Scientist: The target is a DUF3823 domain-containing protein from Pontibacter.

Target sequence: MKYMLKYSPLLLVLVIALGSCREEPNYSDIPAITFDRVEQYTFTKNRIVFDSLVIAVDYQDGDGDLGLSRGEGGSQTGPDFEPPFEPGSQYFDNFIVNMQVKRGNTYQPSFVNFNGRFPRLSSDEKSEALEGEIRYTITSFTTESYPFRDTVRFEVYIYDRALNQSNVVYTDDVVLYQGQ

Starting nanobody sequence: QVQLQESGGGLVQPGSSLRLSCAASGFTFSDSWMHWVRQAPGKGPEWVSIITDEDDLTNYATSVKGRFSISRDNPSKTLYLQMNSLRPEDSAVYYCARGGARPGEIMVSPHGEYRGQGTQVTVSS

Folding the sequences together gives this model.
Amino acid sequence: MKYMLKYSPLLLVLVIALGSCREEPNYSDIPAITFDRVEQYTFTKNRIVFDSLVIAVDYQDGDGDLGLSRGEGGSQTGPDFEPPFEPGSQYFDNFIVNMQVKRGNTYQPSFVNFNGRFPRLSSDEKSEALEGEIRYTITSFTTESYPFRDTVRFEVYIYDRALNQSNVVYTDDVVLYQGQ
Amino acid sequence: QVQLQESGGGLVQPGSSLRLSCAASGFTFSDSWMHWVRQAPGKGPEWVSIITDEDDLTNYATSVKGRFSISRDNPSKTLYLQMNSLRPEDSAVYYCARGGARPGEIMVSPHGEYRGQGTQVTVSS
């Protein structure tokens, strides 16, 4: 790897420029995700322990129809709040996160989910929106709200605006309240 | 465009102190959780410290707890790492990184993880 960087600065610039302008990936119109990581940060305040979890997945989408408006300014108006995306719809959220609890050698579903909306990308990023990272920060685990130090994982999938569901991924195991 | 720029590294002797800075732009700094991460040659990245957006809650890797202090100045959009009692094993490139935003926020990053170019810290006798 070092020796590839010994090429002339002009050649390196051309490689970078070609890489920046290189043919965009030919991704499916069905969104795809790959589990990247789960980060866990554990805090203590006033004898209450709580976790911040960051779930990161990489996405690919061949037609660039990812994201929904979150109603900036507090208003829930516009096409992203009309059927099929109206409040209360099963498609209101486009980032689906279901917690599973490990019992012995199996994972059991729970009633706990962290579904949400990831936003539309800006027009400046349209050509580069075919791949990237989605990160979700969950801070609702406290020993007051969920006192169990369970081993959990998260089932994750996304929807595009055409209602195509991605593949399902599972995070690594997390032992609650034992992060960094 | 998200931009992070680290500075303040250098070559120092064991027991010395350094203060790293990270200038941030292109996002709402005050709403973001911020991290320091370091990477020594031939090793994977190692998380160092986190500071939250509100209440300034902090935590540290056990290897640096009690010696390092993370802080932030939201008006100047600057993150800091005060490093005291430096040891040779602290030698690394130090990066600041934007973490998750407010609780429940989902971020999309078409260019992947956002971190700066890093600043080199070398501790040797």

Colleague: Every structure and binding outcome here is computed rather than measured.

Scientist: Numbering sequentially along each chain, the first change is V108F, in the binder's CDR3. How does it fare?

Colleague: It is expected to be a weaker binder than the starting design, which remains our template, the best design so far. Valine becomes a larger, aromatic residue, but neither version docks reliably, so contacts cannot explain the loss.

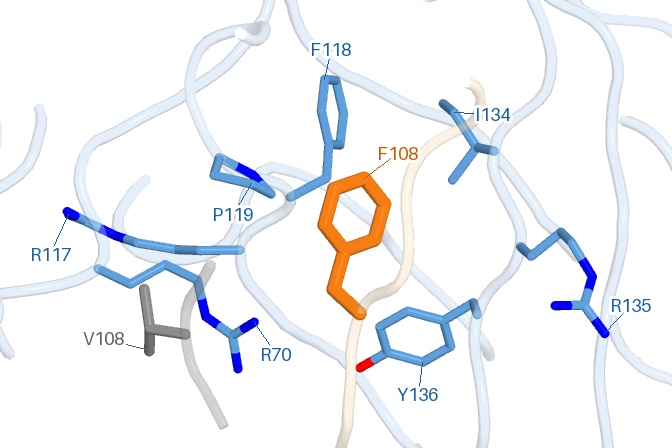
V108F near target Phe118 and Pro119, with the old binder overlaid on the new pose, the old side chain gray, the new one orange and target residues blue. Dashes in these pictures mark polar contacts in a single prediction; the discussion ignores those that don't recur across predictions.

Scientist: What about G104P, in the same loop?

Colleague: A weaker binder is expected here too. Proline restricts the backbone and removes its amide hydrogen, though without a dependable pose I can't say whether that is the cause.

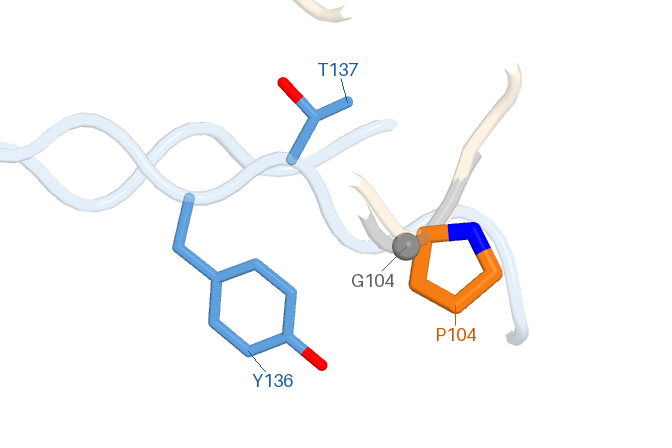
G104P beside target Tyr136 and Thr137.

Scientist: And I106L, also in CDR3?

Colleague: That candidate is expected to bind more weakly than the template. Leucine keeps the size and hydrophobicity and only moves the branch point, but the placement is too uncertain to show why that matters.

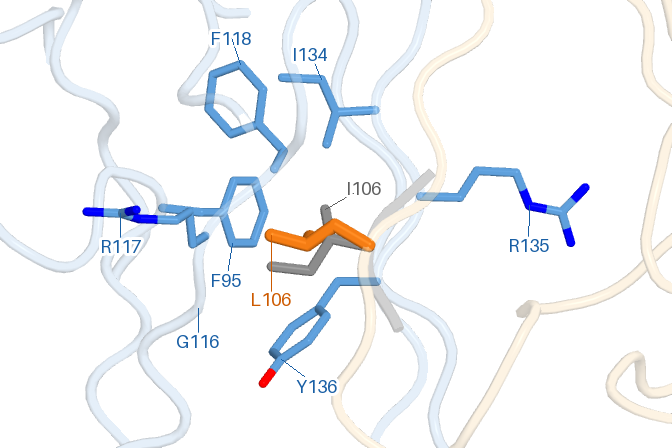
I106L with target Phe95, Phe118 and Tyr136.

Scientist: What does L57R do, over in CDR2?

Colleague: It gives what is expected to be a weaker binder. A hydrophobic side chain becomes long and positively charged, and the nanobody still has no settled position on the target.

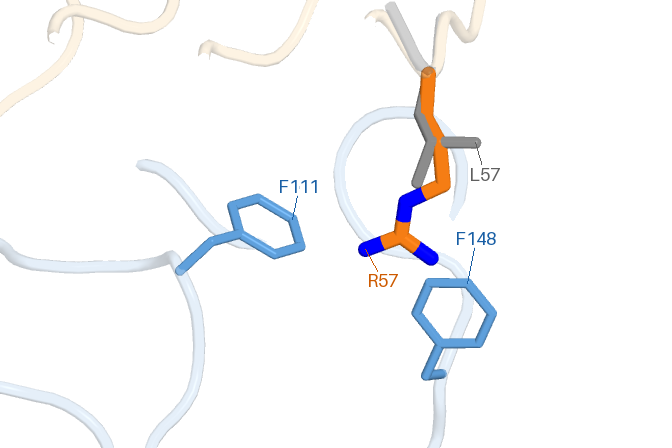
L57R near target Phe111 and Phe148, with the old binder overlaid on the new pose.

Scientist: Back in CDR3, how does I106E compare?

Colleague: The expectation is again a weaker binder. Glutamate is costlier to bury than isoleucine, but there are no trustworthy contacts to test that idea against.

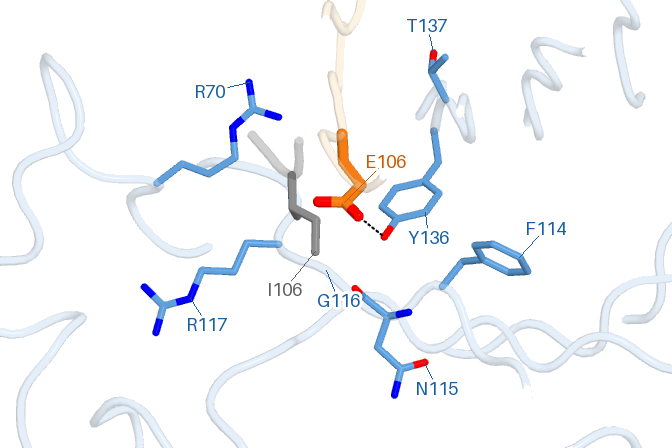
I106E near target Arg70, Arg117 and Tyr136, with the old binder overlaid on the new pose.

Scientist: And V108K?

Colleague: Like phenylalanine at this position, lysine is expected to make a weaker binder. Neither an aromatic ring nor a positive charge improves on valine, and the docking is too doubtful to supply a reason.

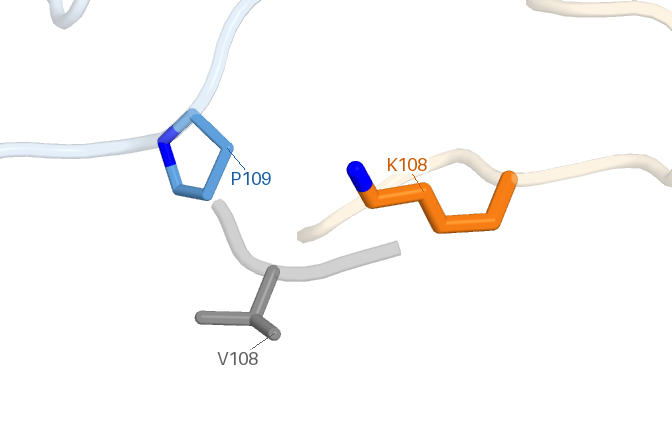
V108K near target Pro109, with the old binder overlaid on the new pose.

Scientist: What happens with P110F, further along CDR3?

Colleague: This is also expected to be a weaker binder, so the starting design stays the template. The change frees the backbone and adds an aromatic ring, yet no clear binding mode emerges to interpret.

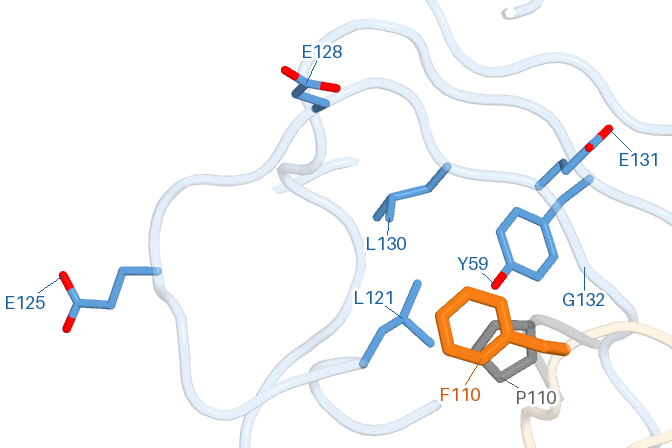
P110F with target Tyr59, Leu121 and Leu130.

Scientist: How about G99F, near the start of CDR3?

Colleague: It is expected to bind about as well as the template, so it is not carried forward. The candidate does have a defined pose, with the new ring against the target's Tyr41, Ser52, Val54 and Thr137, all strand residues. Those contacts don't explain why there is no net gain.

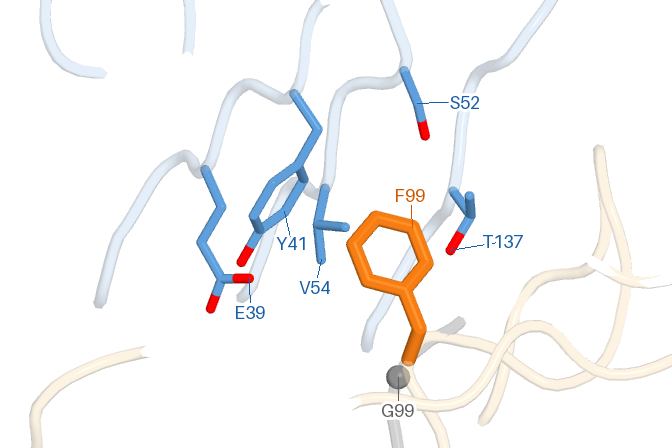
G99F with target Tyr41, Ser52, Val54 and Thr137.

Scientist: What comes of P103N, in the middle of CDR3?

Colleague: This candidate is expected to be a far stronger binder, and it becomes the template. Where the proline version has no reliable pose, Asn103 rests against the target's Thr139, just past the end of a strand, and hydrogen-bonds to its backbone and side chain. Asparagine's amide can donate and accept hydrogen bonds, which proline's ring cannot, so it plausibly anchors the loop.

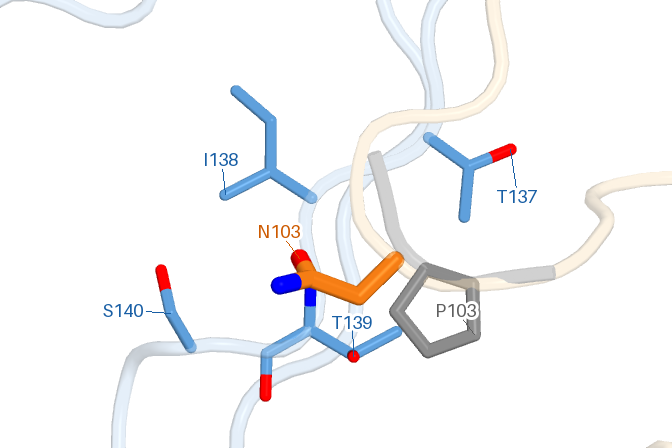
P103N beside target Thr137, Ile138, Thr139 and Ser140.

Scientist: With Asn103 in place, what does I106Y do?

Colleague: It is expected to be a weaker binder than the new template. The binder's Ile106 sits in a largely aromatic patch formed by target Phe95, Gly116, Arg117, Phe118 and Tyr136. Tyrosine keeps those neighbors, reaches Pro119 and hydrogen-bonds to the Gly116 backbone, while the binder's Val108 gains contact with target Ile134. The added contacts don't account for the loss; perhaps isoleucine's shape simply fits better.

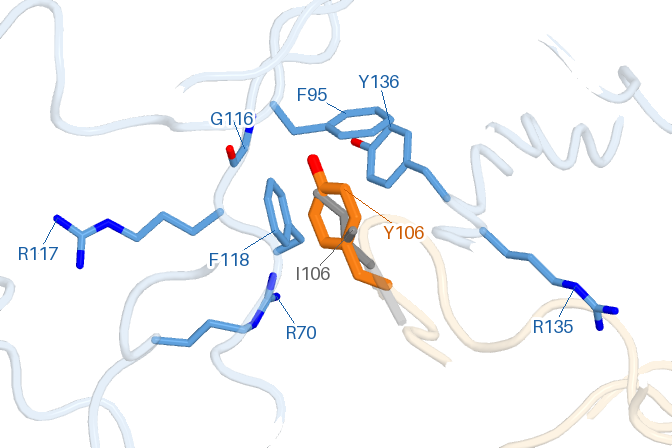
I106Y among target Phe95, Gly116, Arg117, Phe118 and Tyr136.

Scientist: And R98N, at the base of CDR3?

Colleague: A far weaker binder is expected. The backbone of the binder's Arg98 hydrogen-bonds to target Arg135, whereas Asn98 only grazes it. The binder's Ala101 also loses its backbone bond to target Thr137, and its Met107 comes off Arg135, although Asn103 picks up target Ser140. Since asparagine has the same backbone atoms, I infer that arginine's side chain helps hold the loop in shape.

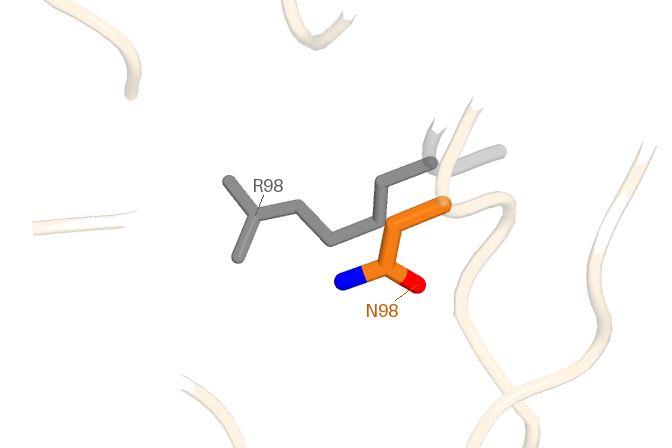
R98N, with no target residue near enough to draw.

Scientist: How does G99Y do on this template?

Colleague: It is expected to make the binder weaker. Gly99 hardly meets target Arg135, while tyrosine lies against target Glu39, Tyr41 and Val54, hydrogen-bonds to Ser52, and bonds through its backbone to Arg135. The binder's Asn103 gains target Ser140 as well. However, the binder's His35 leaves Tyr41 and its Arg98 loses the bond to Arg135, so the ring may be displacing useful contacts. Neither aromatic residue tried here beats glycine.

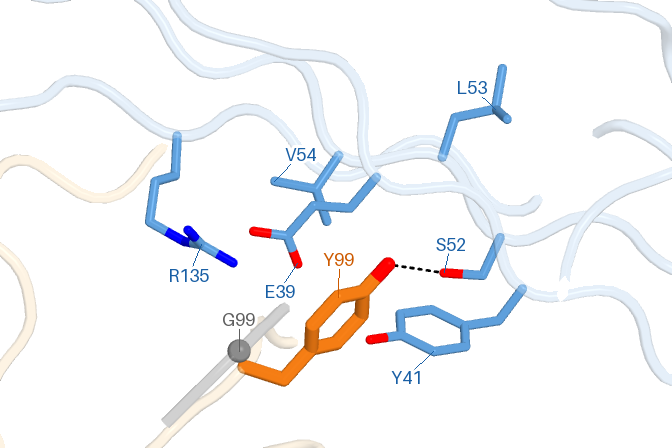
G99Y with target Glu39, Tyr41, Ser52, Val54 and Arg135.

Scientist: What about G112L, toward the end of CDR3?

Colleague: That one is expected to be a weaker binder. Gly112 lightly brushes target Gly132 and Glu133, and leucine finds no consistent partner. Elsewhere, the binder's Asn103 and Val108 gain target Ser140 and Ile134 respectively, but its Arg98 loses the bond to Arg135 and its Pro110 leaves Leu121. Replacing flexible glycine probably shifts the loop.

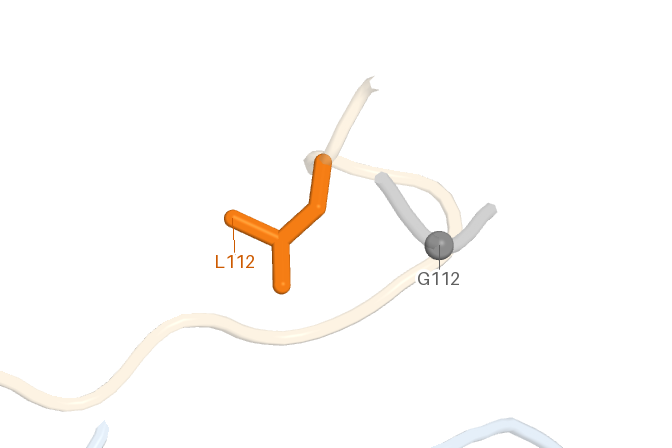
G112L, with the old binder overlaid on the new pose and no target residue near enough to draw.

Scientist: And G104Y?

Colleague: The candidate is expected to be a far weaker binder. In the template, Gly104 makes a backbone-to-backbone hydrogen bond with target Thr137; with tyrosine, the complex no longer has a reliable pose. That close approach may need glycine's small size or backbone freedom, which would also fit the earlier result with proline.

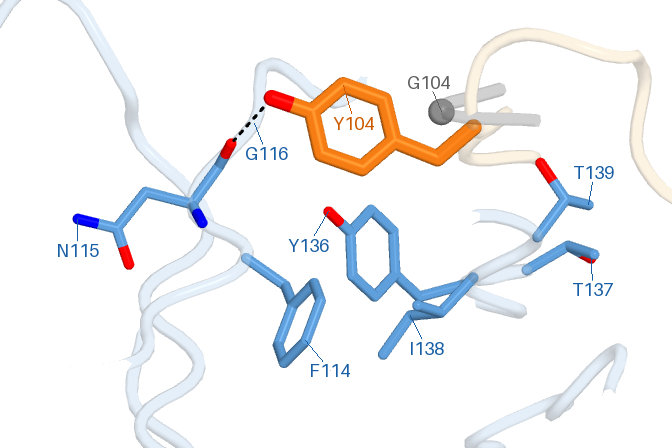
G104Y near target Asn115, Tyr136, Thr137 and Thr139.

Scientist: What is the outcome for H111K, also in CDR3?

Colleague: A stronger binder is expected, and the template now carries P103N/H111K. His111 has a backbone-to-backbone bond with target Glu131. Lysine instead lies against target Asp58 and Gly132 and forms a salt bridge with Asp58. Its reach and dependable positive charge likely suit that acidic site. The binder's Trp33 also gains target Tyr41 while its Pro110 loses Leu121, so the effect may not be purely local.

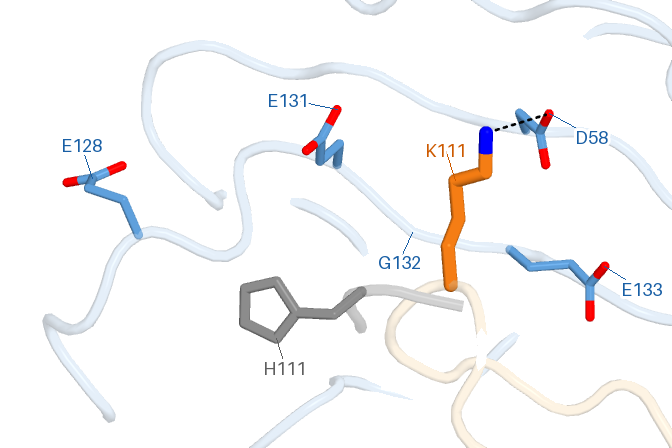
H111K with target Asp58, Glu131 and Gly132.

Scientist: What if N103P restores the original proline?

Colleague: Then it is expected to be a far weaker binder, so Asn103 stays. Proline still touches target Thr139, but the hydrogen bonds are gone. In CDR1, Trp33 shifts to target Phe43 and away from Tyr41, Val54 and Thr137. This reversal supports the idea that polar anchoring at Thr139 helps position the wider interface, even with Lys111 present.

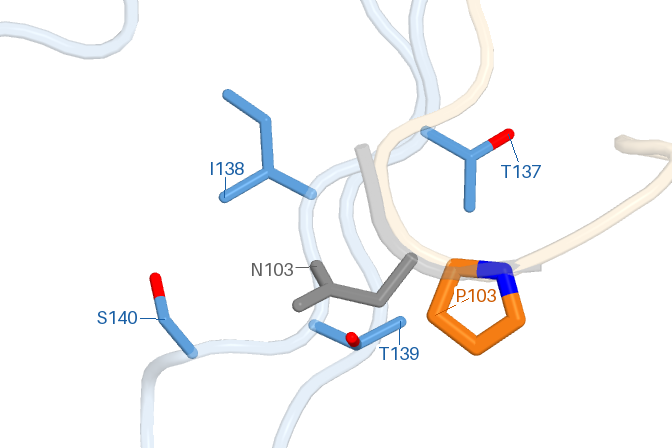
N103P beside target Thr137, Ile138, Thr139 and Ser140.

Scientist: How does A101G fare, earlier in CDR3?

Colleague: It is expected to be a stronger binder and becomes the template. Alanine and glycine both hydrogen-bond through the backbone to target Thr137, so the contacts don't explain the gain. Losing the methyl group may let the loop make that bond with less strain.

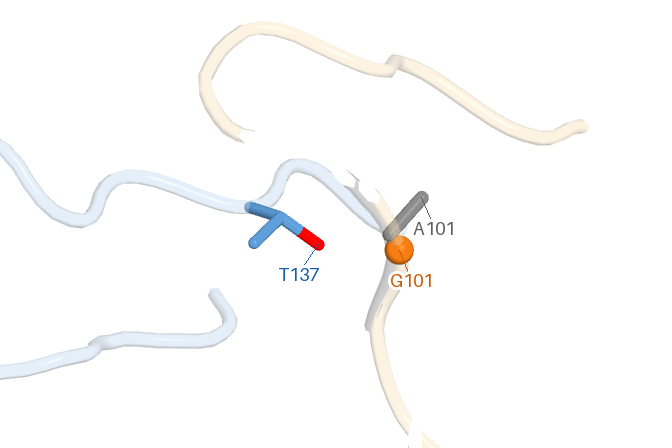
A101G beside target Thr137.

Scientist: Which design comes out best overall?

Colleague: The one carrying A101G/P103N/H111K. It is expected to be a far stronger binder than the start, and its interface is predicted with confidence.

Final sequence: QVQLQESGGGLVQPGSSLRLSCAASGFTFSDSWMHWVRQAPGKGPEWVSIITDEDDLTNYATSVKGRFSISRDNPSKTLYLQMNSLRPEDSAVYYCARGGGRNGEIMVSPKGEYRGQGTQVTVSS

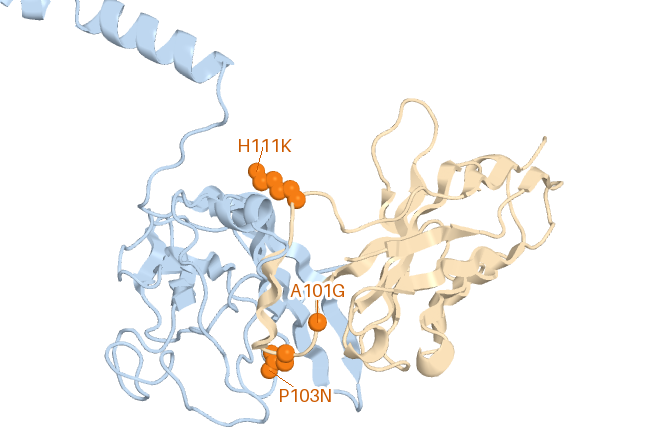
The final complex, with the target pale blue, the binder pale orange and A101G/P103N/H111K as orange spheres.

Scientist: So what does this target want from a binder?

Colleague: The predictions favor a CDR3 that runs along the target strand from Glu133 to Thr137, pairing backbone with backbone. The binder's Gly104 and Glu105 pair with Thr137, its Met107 with Arg135, and its Ser109 with Glu133. The backbones of binder Arg98 and Gly99 also bond to Arg135, and that of Gly101 to Thr137.

For side chains, they favor a hydrogen-bonding asparagine at binder position 103, facing target Thr139, along with arginine at 98 and glycine at 101, 104 and 112. Branched hydrophobic residues suit 106 and 108: isoleucine against target Phe95, Phe118 and Tyr136, and valine against Tyr59, Phe118, Pro119 and Leu121. Lysine is preferred at 111, beside target Asp58, although the final model shows packing there without the salt bridge.

Outside CDR3, the binder's Trp33, His35, Trp47 and Ile50 gather around target Tyr41, its Leu57 rests on Phe43, Lys45 and Phe50, and its Glu54 and Asp56 form salt bridges with target Lys45. Of those binder positions, only 57 is varied, so the case for the others rests on the modelled contacts.

The predictions argue most against proline at 103, tyrosine at 104 and asparagine at 98. They also give no reward for extra bulk at 99, 106 or 112, even where it adds contacts, which suggests that keeping the loop aligned with the target strand matters more than touching extra surface.